# Substitutions in a minibinder against a DUF1488 domain-containing protein

The target is a DUF1488 domain-containing protein from unclassified Hyphomicrobiales.

Target sequence: MPLLTDPDSAFIRTERGVAFAMREGSTRQACLVTMEALQDMRTKYHADALETSEEEVFQARRPEIEAIARAKFDRGDLSDDGMVEVRAADIS

Starting binder: MPPLTPDEQRFIELAKAVVEGDKEALEELKRSGFLGSDMAATFQDAGIFPKSPEEAERVARRIIANRRRKQ

Predicted starting complex, target first:
């Protein structure tokens, strides 16, 4: 079952990054994009606006972040606590 | 396929109780070793995490299956 965008679109800032949800059918799958990954995306895609917050980067790049999360989920790449983590290595 | 262990059974019940608002269950869940701090934070914010006991059980079983696969 592929991960799809959660229509609720909620997210929260955590110590390690931005947590958000995607959906596998009727079940939410917790995802995290790390602060380092967001900072790398800011450098890559928003170099002329480096004061942009990590939350703003997440909102601007959410479709790409979700595509990476979907690919990791499809291959079973989950953290020990069951999150799909989009890390800096995934951005390059 | 293998039967759930007592710890895994407890984890499922705690996840369901947390969704129903049991703050003591949340503290026990954090100590259980099945959740990291980021996942525990998503449990506290119901807008990101399961909104029903049935969904909470499905999520908990996925976590269990993932951990078994990595062992």

All structures, and all judgments of how a change affects binding, are computed rather than measured.

## A40L

Binder Ala40, in helix 3, has no stable target contact. In the prediction, A40L seems to help binding greatly, and it is carried forward. Leu40 makes no stable contact either, but binder Arg67 gains a hydrogen bond to the target's Asp80 backbone and a salt bridge with Asp81. The benefit may be indirect, with leucine settling the binder's helices.

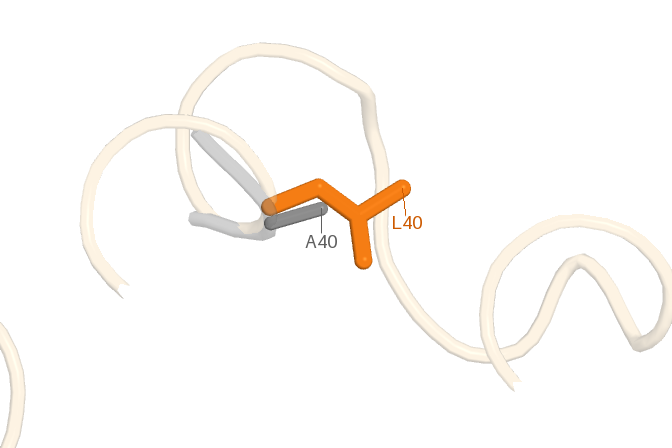
A40L, with the old side chain gray and the new orange; target residues, blue in other close-ups, are too distant to appear. In every panel, a dashed line is a polar contact in that particular model; the text goes by what most predictions agree on, which may be fewer bonds.

## R62H

Binder Arg62, in helix 4, forms a salt bridge with target Glu24 and a hydrogen bond with Gln29. Binding is modelled for R62H, which hurts it badly. No reliable bound arrangement emerges. Histidine, shorter and mostly uncharged, probably cannot maintain these links.

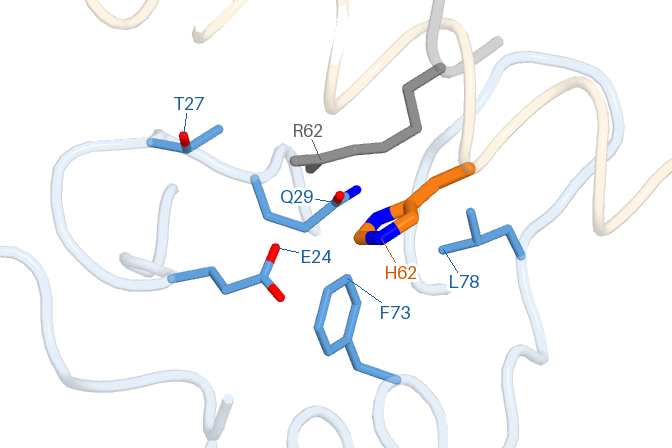
R62H near target Glu24 and Gln29.

## D38E/E55I/R67Q

Binder Asp38, Glu55 and Arg67 form salt bridges with target Arg16, Arg28 and Asp81, respectively. Per the model, this variant probably lowers affinity sharply. Its placement is uncertain. Disturbing several charge pairs could explain the loss, but no substitution can be singled out.

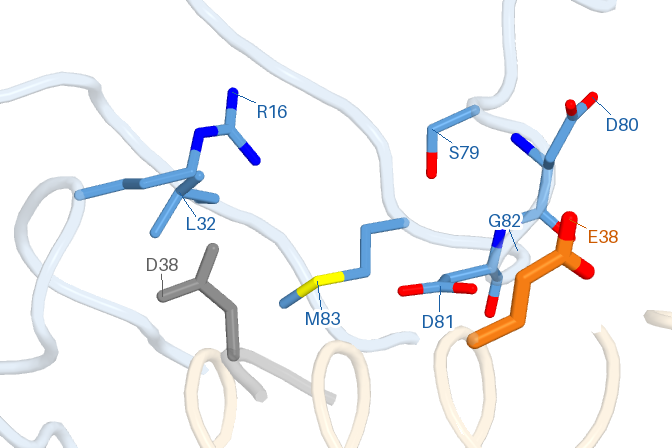
D38E, superimposed on the earlier pose, near target Arg16 and Leu32.

## R67N

From helix 4, binder Arg67 engages the target's Asp80 backbone and Asp81 side chain. R67N seems to hurt predicted binding severely, leaving no dependable complex. Asparagine presumably lacks the reach and positive charge that suit this acidic loop.

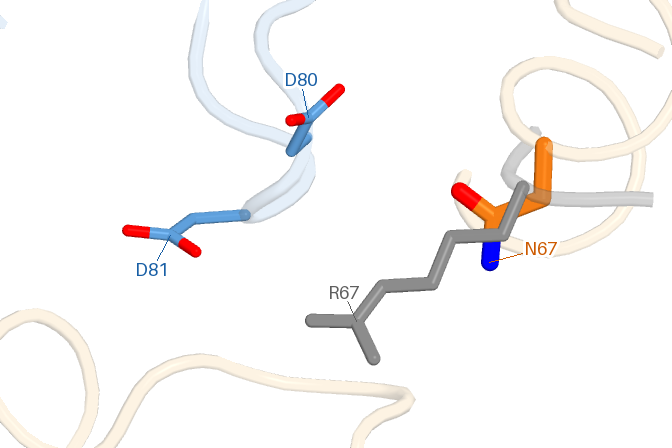
R67N beside target Asp80 and Asp81.

## L35M/R62S/I63T

Binder Leu35 and Ile63 rest against target Asp81, while binder Arg62 links to target Glu24 and Gln29. Computed binding for this variant is much weaker, and its position is unresolved. Losing Arg62 may suffice, as with R62H, though the other substitutions could contribute.

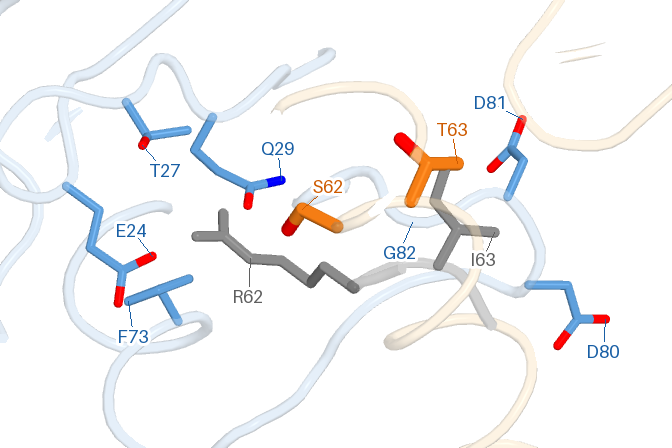
R62S and I63T near target Glu24, Gln29 and Asp81.

## M39Y/A41Y/V59T

Binder Met39 lies against target Ala30, Asp81 and Met83. Binder Ala41 grazes target Ile12 and Thr14, and binder Val59 grazes target Thr27 and Arg28. Per the model, the combination probably reduces affinity greatly. Tyr41 gains closer contact, but Tyr39, Ile63 and Arg67 of the binder all lose target Asp81. The bulky rings may push the binder off that loop.

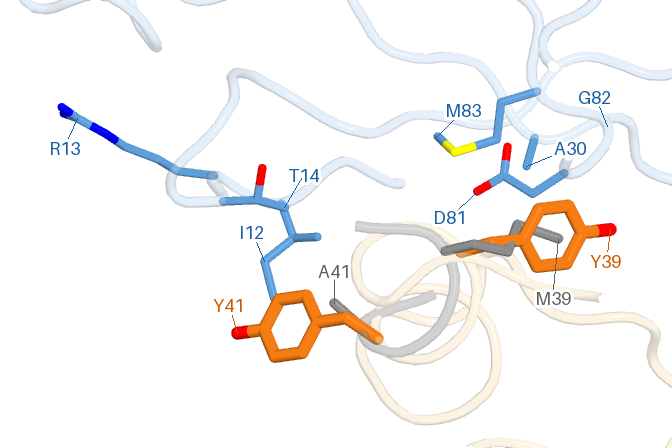
M39Y and A41Y near target Ile12, Thr14, Ala30 and Met83.

## L40A/G47L/I48L

Binder Leu40 has no stable contact, and Gly47 skims target Ala10 and Arg28. Binder loop residue Ile48 occupies a hydrophobic target patch including Ala10, Phe11, Ile12, Phe20 and Ala21. The variant seems to hurt modelled binding. Leu48 loses target Phe11, Ala21 and Ala30, and binder Arg67 loses its links. Reversing A40L and reshaping the loop are both plausible causes.

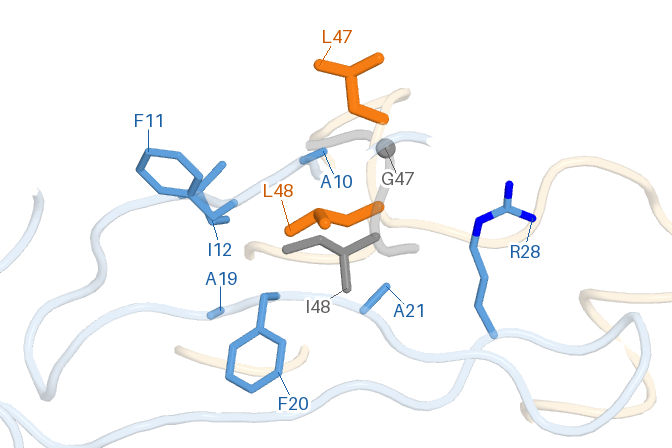
I48L and G47L near target Ala10, Phe11, Ile12 and Phe20.

## A46Y/R58K/K70E

Binder Ala46 touches target Ile12, binder Arg58 hydrogen-bonds to target Thr27, and binder Lys70 engages target Asp80 and the Leu78 backbone. Binding is computed for these substitutions, which weaken it. Tyr46 and Glu70 hold no stable contacts, and Lys58 hardly reaches Thr27. The cost may be spread across these sites.

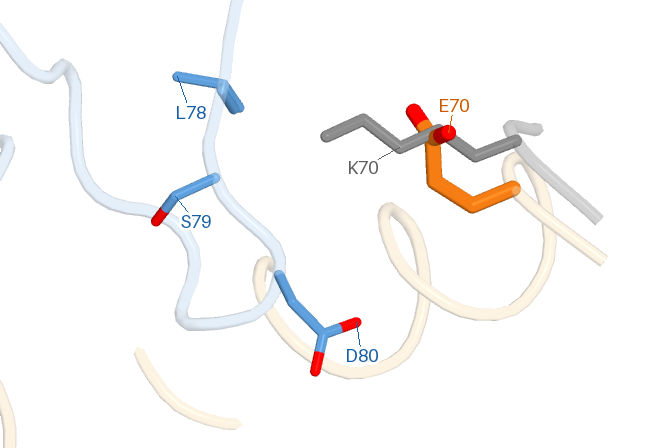
K70E near target Leu78, Ser79 and Asp80.

## E55D

Binder Glu55, in helix 4, touches target Thr27 and bonds with both the backbone and side chain of Arg28. Per the model, E55D probably leaves affinity about the same, and it is not kept. The shorter Asp55 only brushes Thr27, while binder Asp38 gains a hydrogen bond to the target's Glu15 backbone. The Arg28 salt bridge appears dispensable.

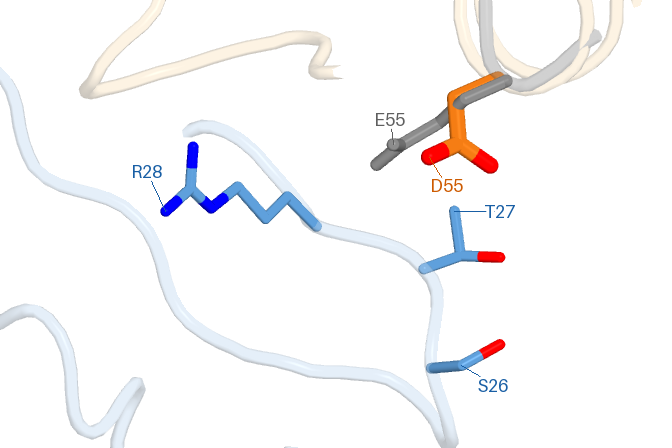
E55D near target Thr27 and Arg28.

## K23E/D38A/I48V

Binder Lys23 has no stable contact, Ile48 fills the hydrophobic patch, and Asp38 bonds with target Thr14 and Arg16. The variant seems to weaken predicted binding. Ala38 touches only target Met83, and Val48 covers less of the patch. Trimming either side chain could account for the decline.

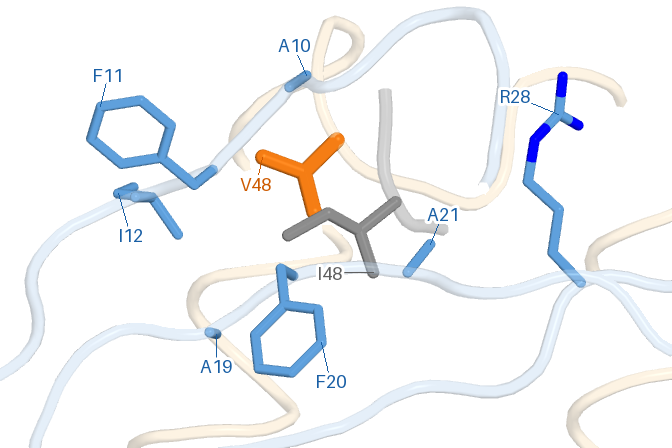
I48V near target Phe11, Ile12, Phe20 and Ala21.

## L35N/M39R/K51R

Binder Leu35 and Met39 both touch target Asp81, with Met39 also meeting target Ala30 and Met83. Binder Lys51 lies against target Arg28. Binding is modelled for this variant, which damages it heavily. No trustworthy pose results, perhaps because polar groups suit the packing at positions 35 and 39 poorly.

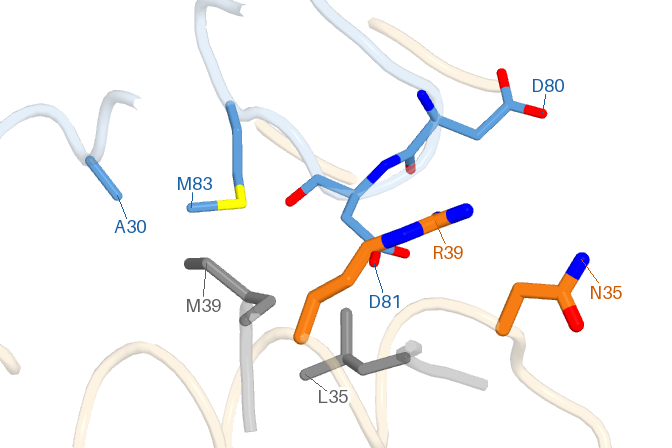
M39R and L35N, overlaid on the earlier pose, near target Ala30, Asp81 and Met83.

## K51Q

Binder loop residue Lys51 holds its positive charge close to that of target Arg28. Per the model, K51Q probably has little effect on affinity, and it is not adopted. Gln51 keeps the contact without the charge, suggesting that the repulsion costs little.

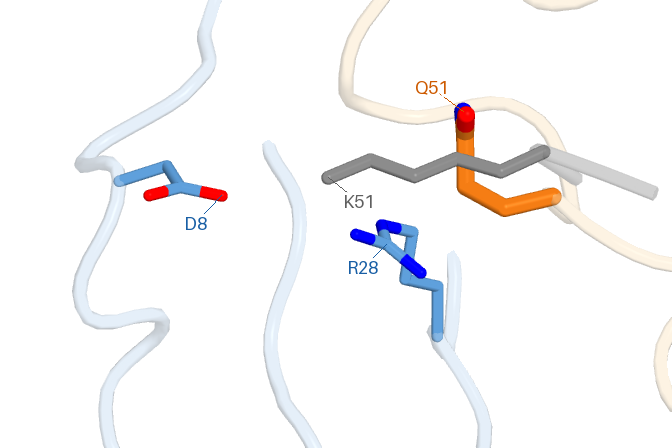
K51Q near target Asp8 and Arg28.

## E20R/I48G/I63Y

Binder Glu20 has no stable contact, Ile48 sits in the hydrophobic patch, and Ile63 meets target Asp81. This combination seems to hurt computed binding greatly, and the binder cannot be placed reliably. Stripping away the Ile48 side chain is a likely contributor, though it is not tested alone.

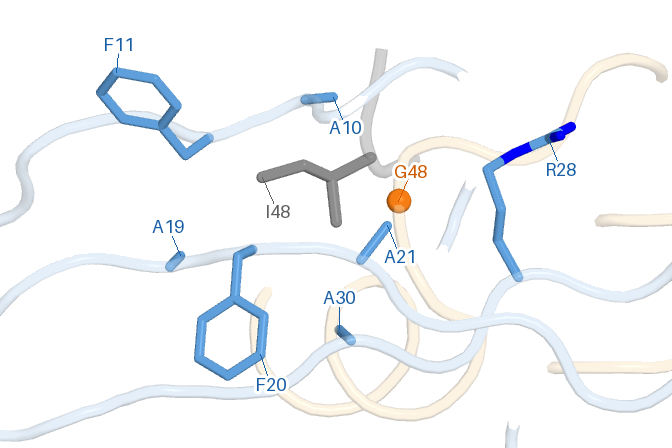
I48G, superimposed on the earlier pose, near target Phe11, Phe20 and Ala21.

## F34W/F49A/K51R

In the binder's loops, Phe34 grazes target Asp81, while Phe49 skims target Arg28 and Lys51 leans on it. Binding is modelled for this variant, which improves it, and all three substitutions join A40L in the best design so far. The binder backbone at Ala46 and Ala49 now hydrogen-bonds to Arg28, and Arg51 bonds to the target's Ser26 backbone. Trp34 stays peripheral. The new bonds may outweigh the salt bridges lost by binder Glu55 and Arg67, but the credit belongs to the set.

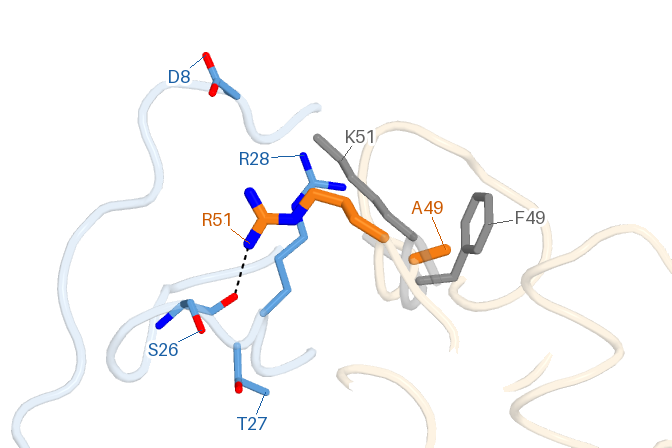
K51R and F49A near target Ser26 and Arg28.

## D45N

Binder loop residue Asp45 rests on target Ile12. Per the model, D45N probably boosts affinity, and it is carried forward. Asn45 keeps that contact, and binder Ile63 now also meets target Gly82. A neutral amide is plausibly easier to place against a hydrophobic side chain than a charged carboxylate.

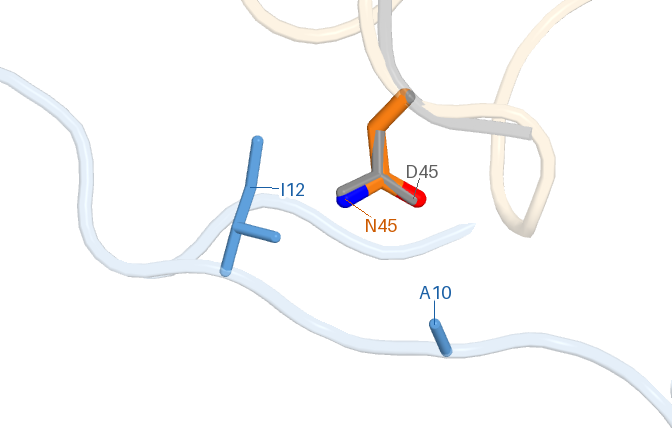
D45N beside target Ala10 and Ile12.

## N45D/G47D/A49L

Binder Asn45 touches target Ile12. The binder backbone hydrogen-bonds to target Ala10 at Gly47, and to target Arg28 at Gly47 and Ala49. The variant seems to hurt predicted binding severely. These hydrogen bonds disappear, as does the one from binder Ala46. Larger side chains may distort the loop, adding to the cost of reversing D45N.

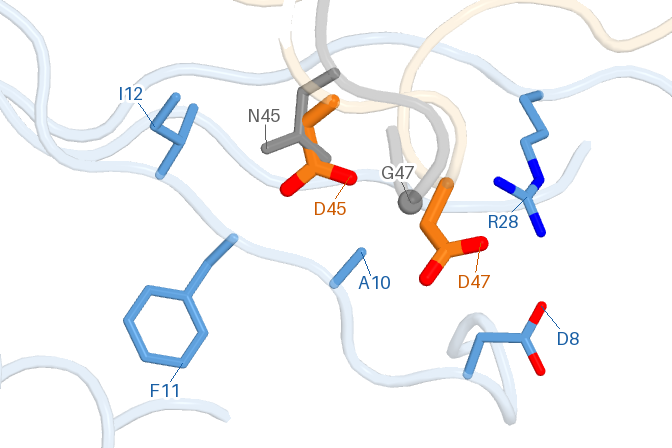
G47D and N45D near target Ala10, Ile12 and Arg28.

## K70N

Binder Lys70, late in helix 4, pairs with target Asp80 and hydrogen-bonds to the Leu78 backbone. Binding is computed for K70N, which neither helps nor hurts appreciably, so lysine stays. Asn70 only brushes those residues, suggesting that the original links add little.

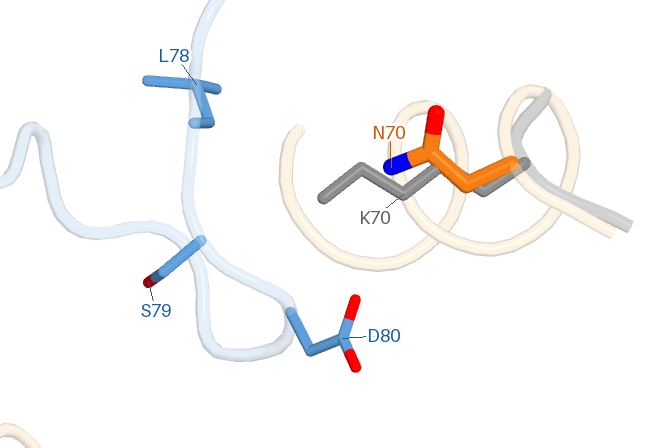
K70N near target Leu78 and Asp80.

## S37N/D38Y/I48Q

Binder Ser37 and Asp38 bond with the target's Thr14–Arg16 loop, while binder Ile48 covers the hydrophobic patch. Per the model, this variant probably lowers affinity steeply. No convincing complex forms. Losing the charge pair with Arg16 and placing an amide on a nonpolar surface may both contribute.

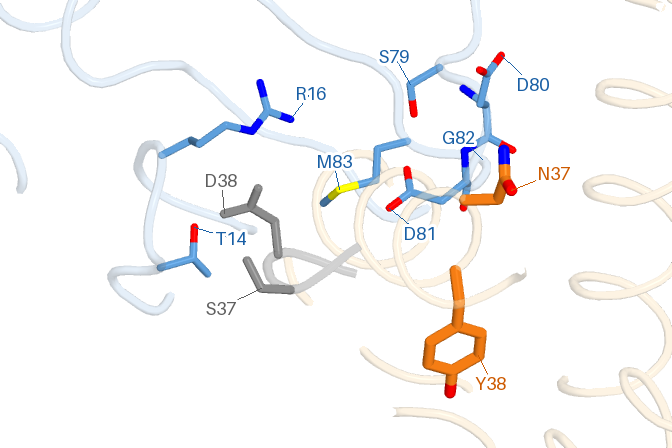
D38Y and S37N, overlaid on the earlier pose, near target Thr14 and Arg16.

## I48G/R51P/N66F

Binder Ile48 fills the patch, Arg51 contacts target Ser26 and Arg28, and binder Asn66 contacts target Leu78 and Ser79. The variant seems to weaken modelled binding greatly. Gly48 merely grazes target Ala10, and Pro51 and Phe66 lack their predecessors' hydrogen bonds. Phe66 spreads further along the target loop, which apparently cannot offset the losses.

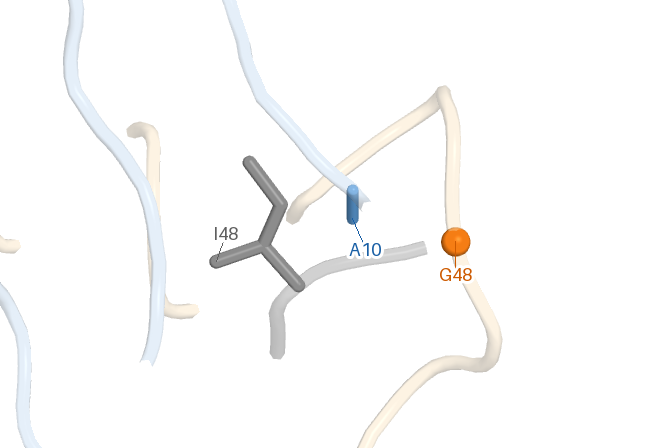
I48G near target Ala10, with the earlier binder superimposed on the new pose.

## The final design: F34W/A40L/D45N/F49A/K51R

The best design overall is: MPPLTPDEQRFIELAKAVVEGDKEALEELKRSGWLGSDMLATFQNAGIAPRSPEEAERVARRIIANRRRKQ

Its predicted binding is far better than that of the starting binder, and its interface is modelled with confidence.

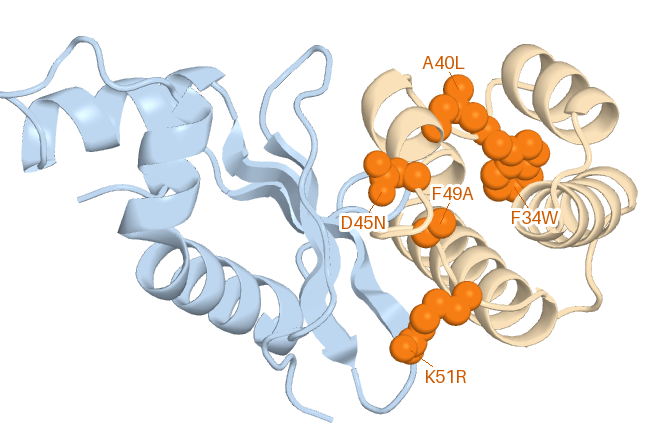
The final complex, with the target pale blue, the binder pale orange and side chains that differ from the start as orange spheres.

## What the predictions favor

The clearest preferences come from single substitutions. The predictions favor arginine at binder position 62, facing target Glu24 and Gln29, and at 67, facing the acidic loop around target Asp80. They also favor leucine over alanine at 40, despite its lack of stable contact, and neutral asparagine over aspartate at 45, beside target Ile12.

Combined substitutions give less certain support for isoleucine at 48 on the hydrophobic patch, aspartate at 38 opposite target Arg16, and nonpolar side chains at 35, 39 and 63. Small residues at 47 and 49 appear to let the binder backbone bond with target Arg28, although binder Trp34, Ala49 and Arg51 are supported only as a group.

Binder positions 51, 55 and 70 tolerate glutamine, aspartate and asparagine, respectively, so not every charge at the interface seems essential. The predictions disfavor replacing Arg62 or Arg67 with shorter, neutral residues, along with combinations that shrink position 48 or make it polar, replace Asp38, put tyrosines at 39 and 41, or crowd the loop at 47 and 49.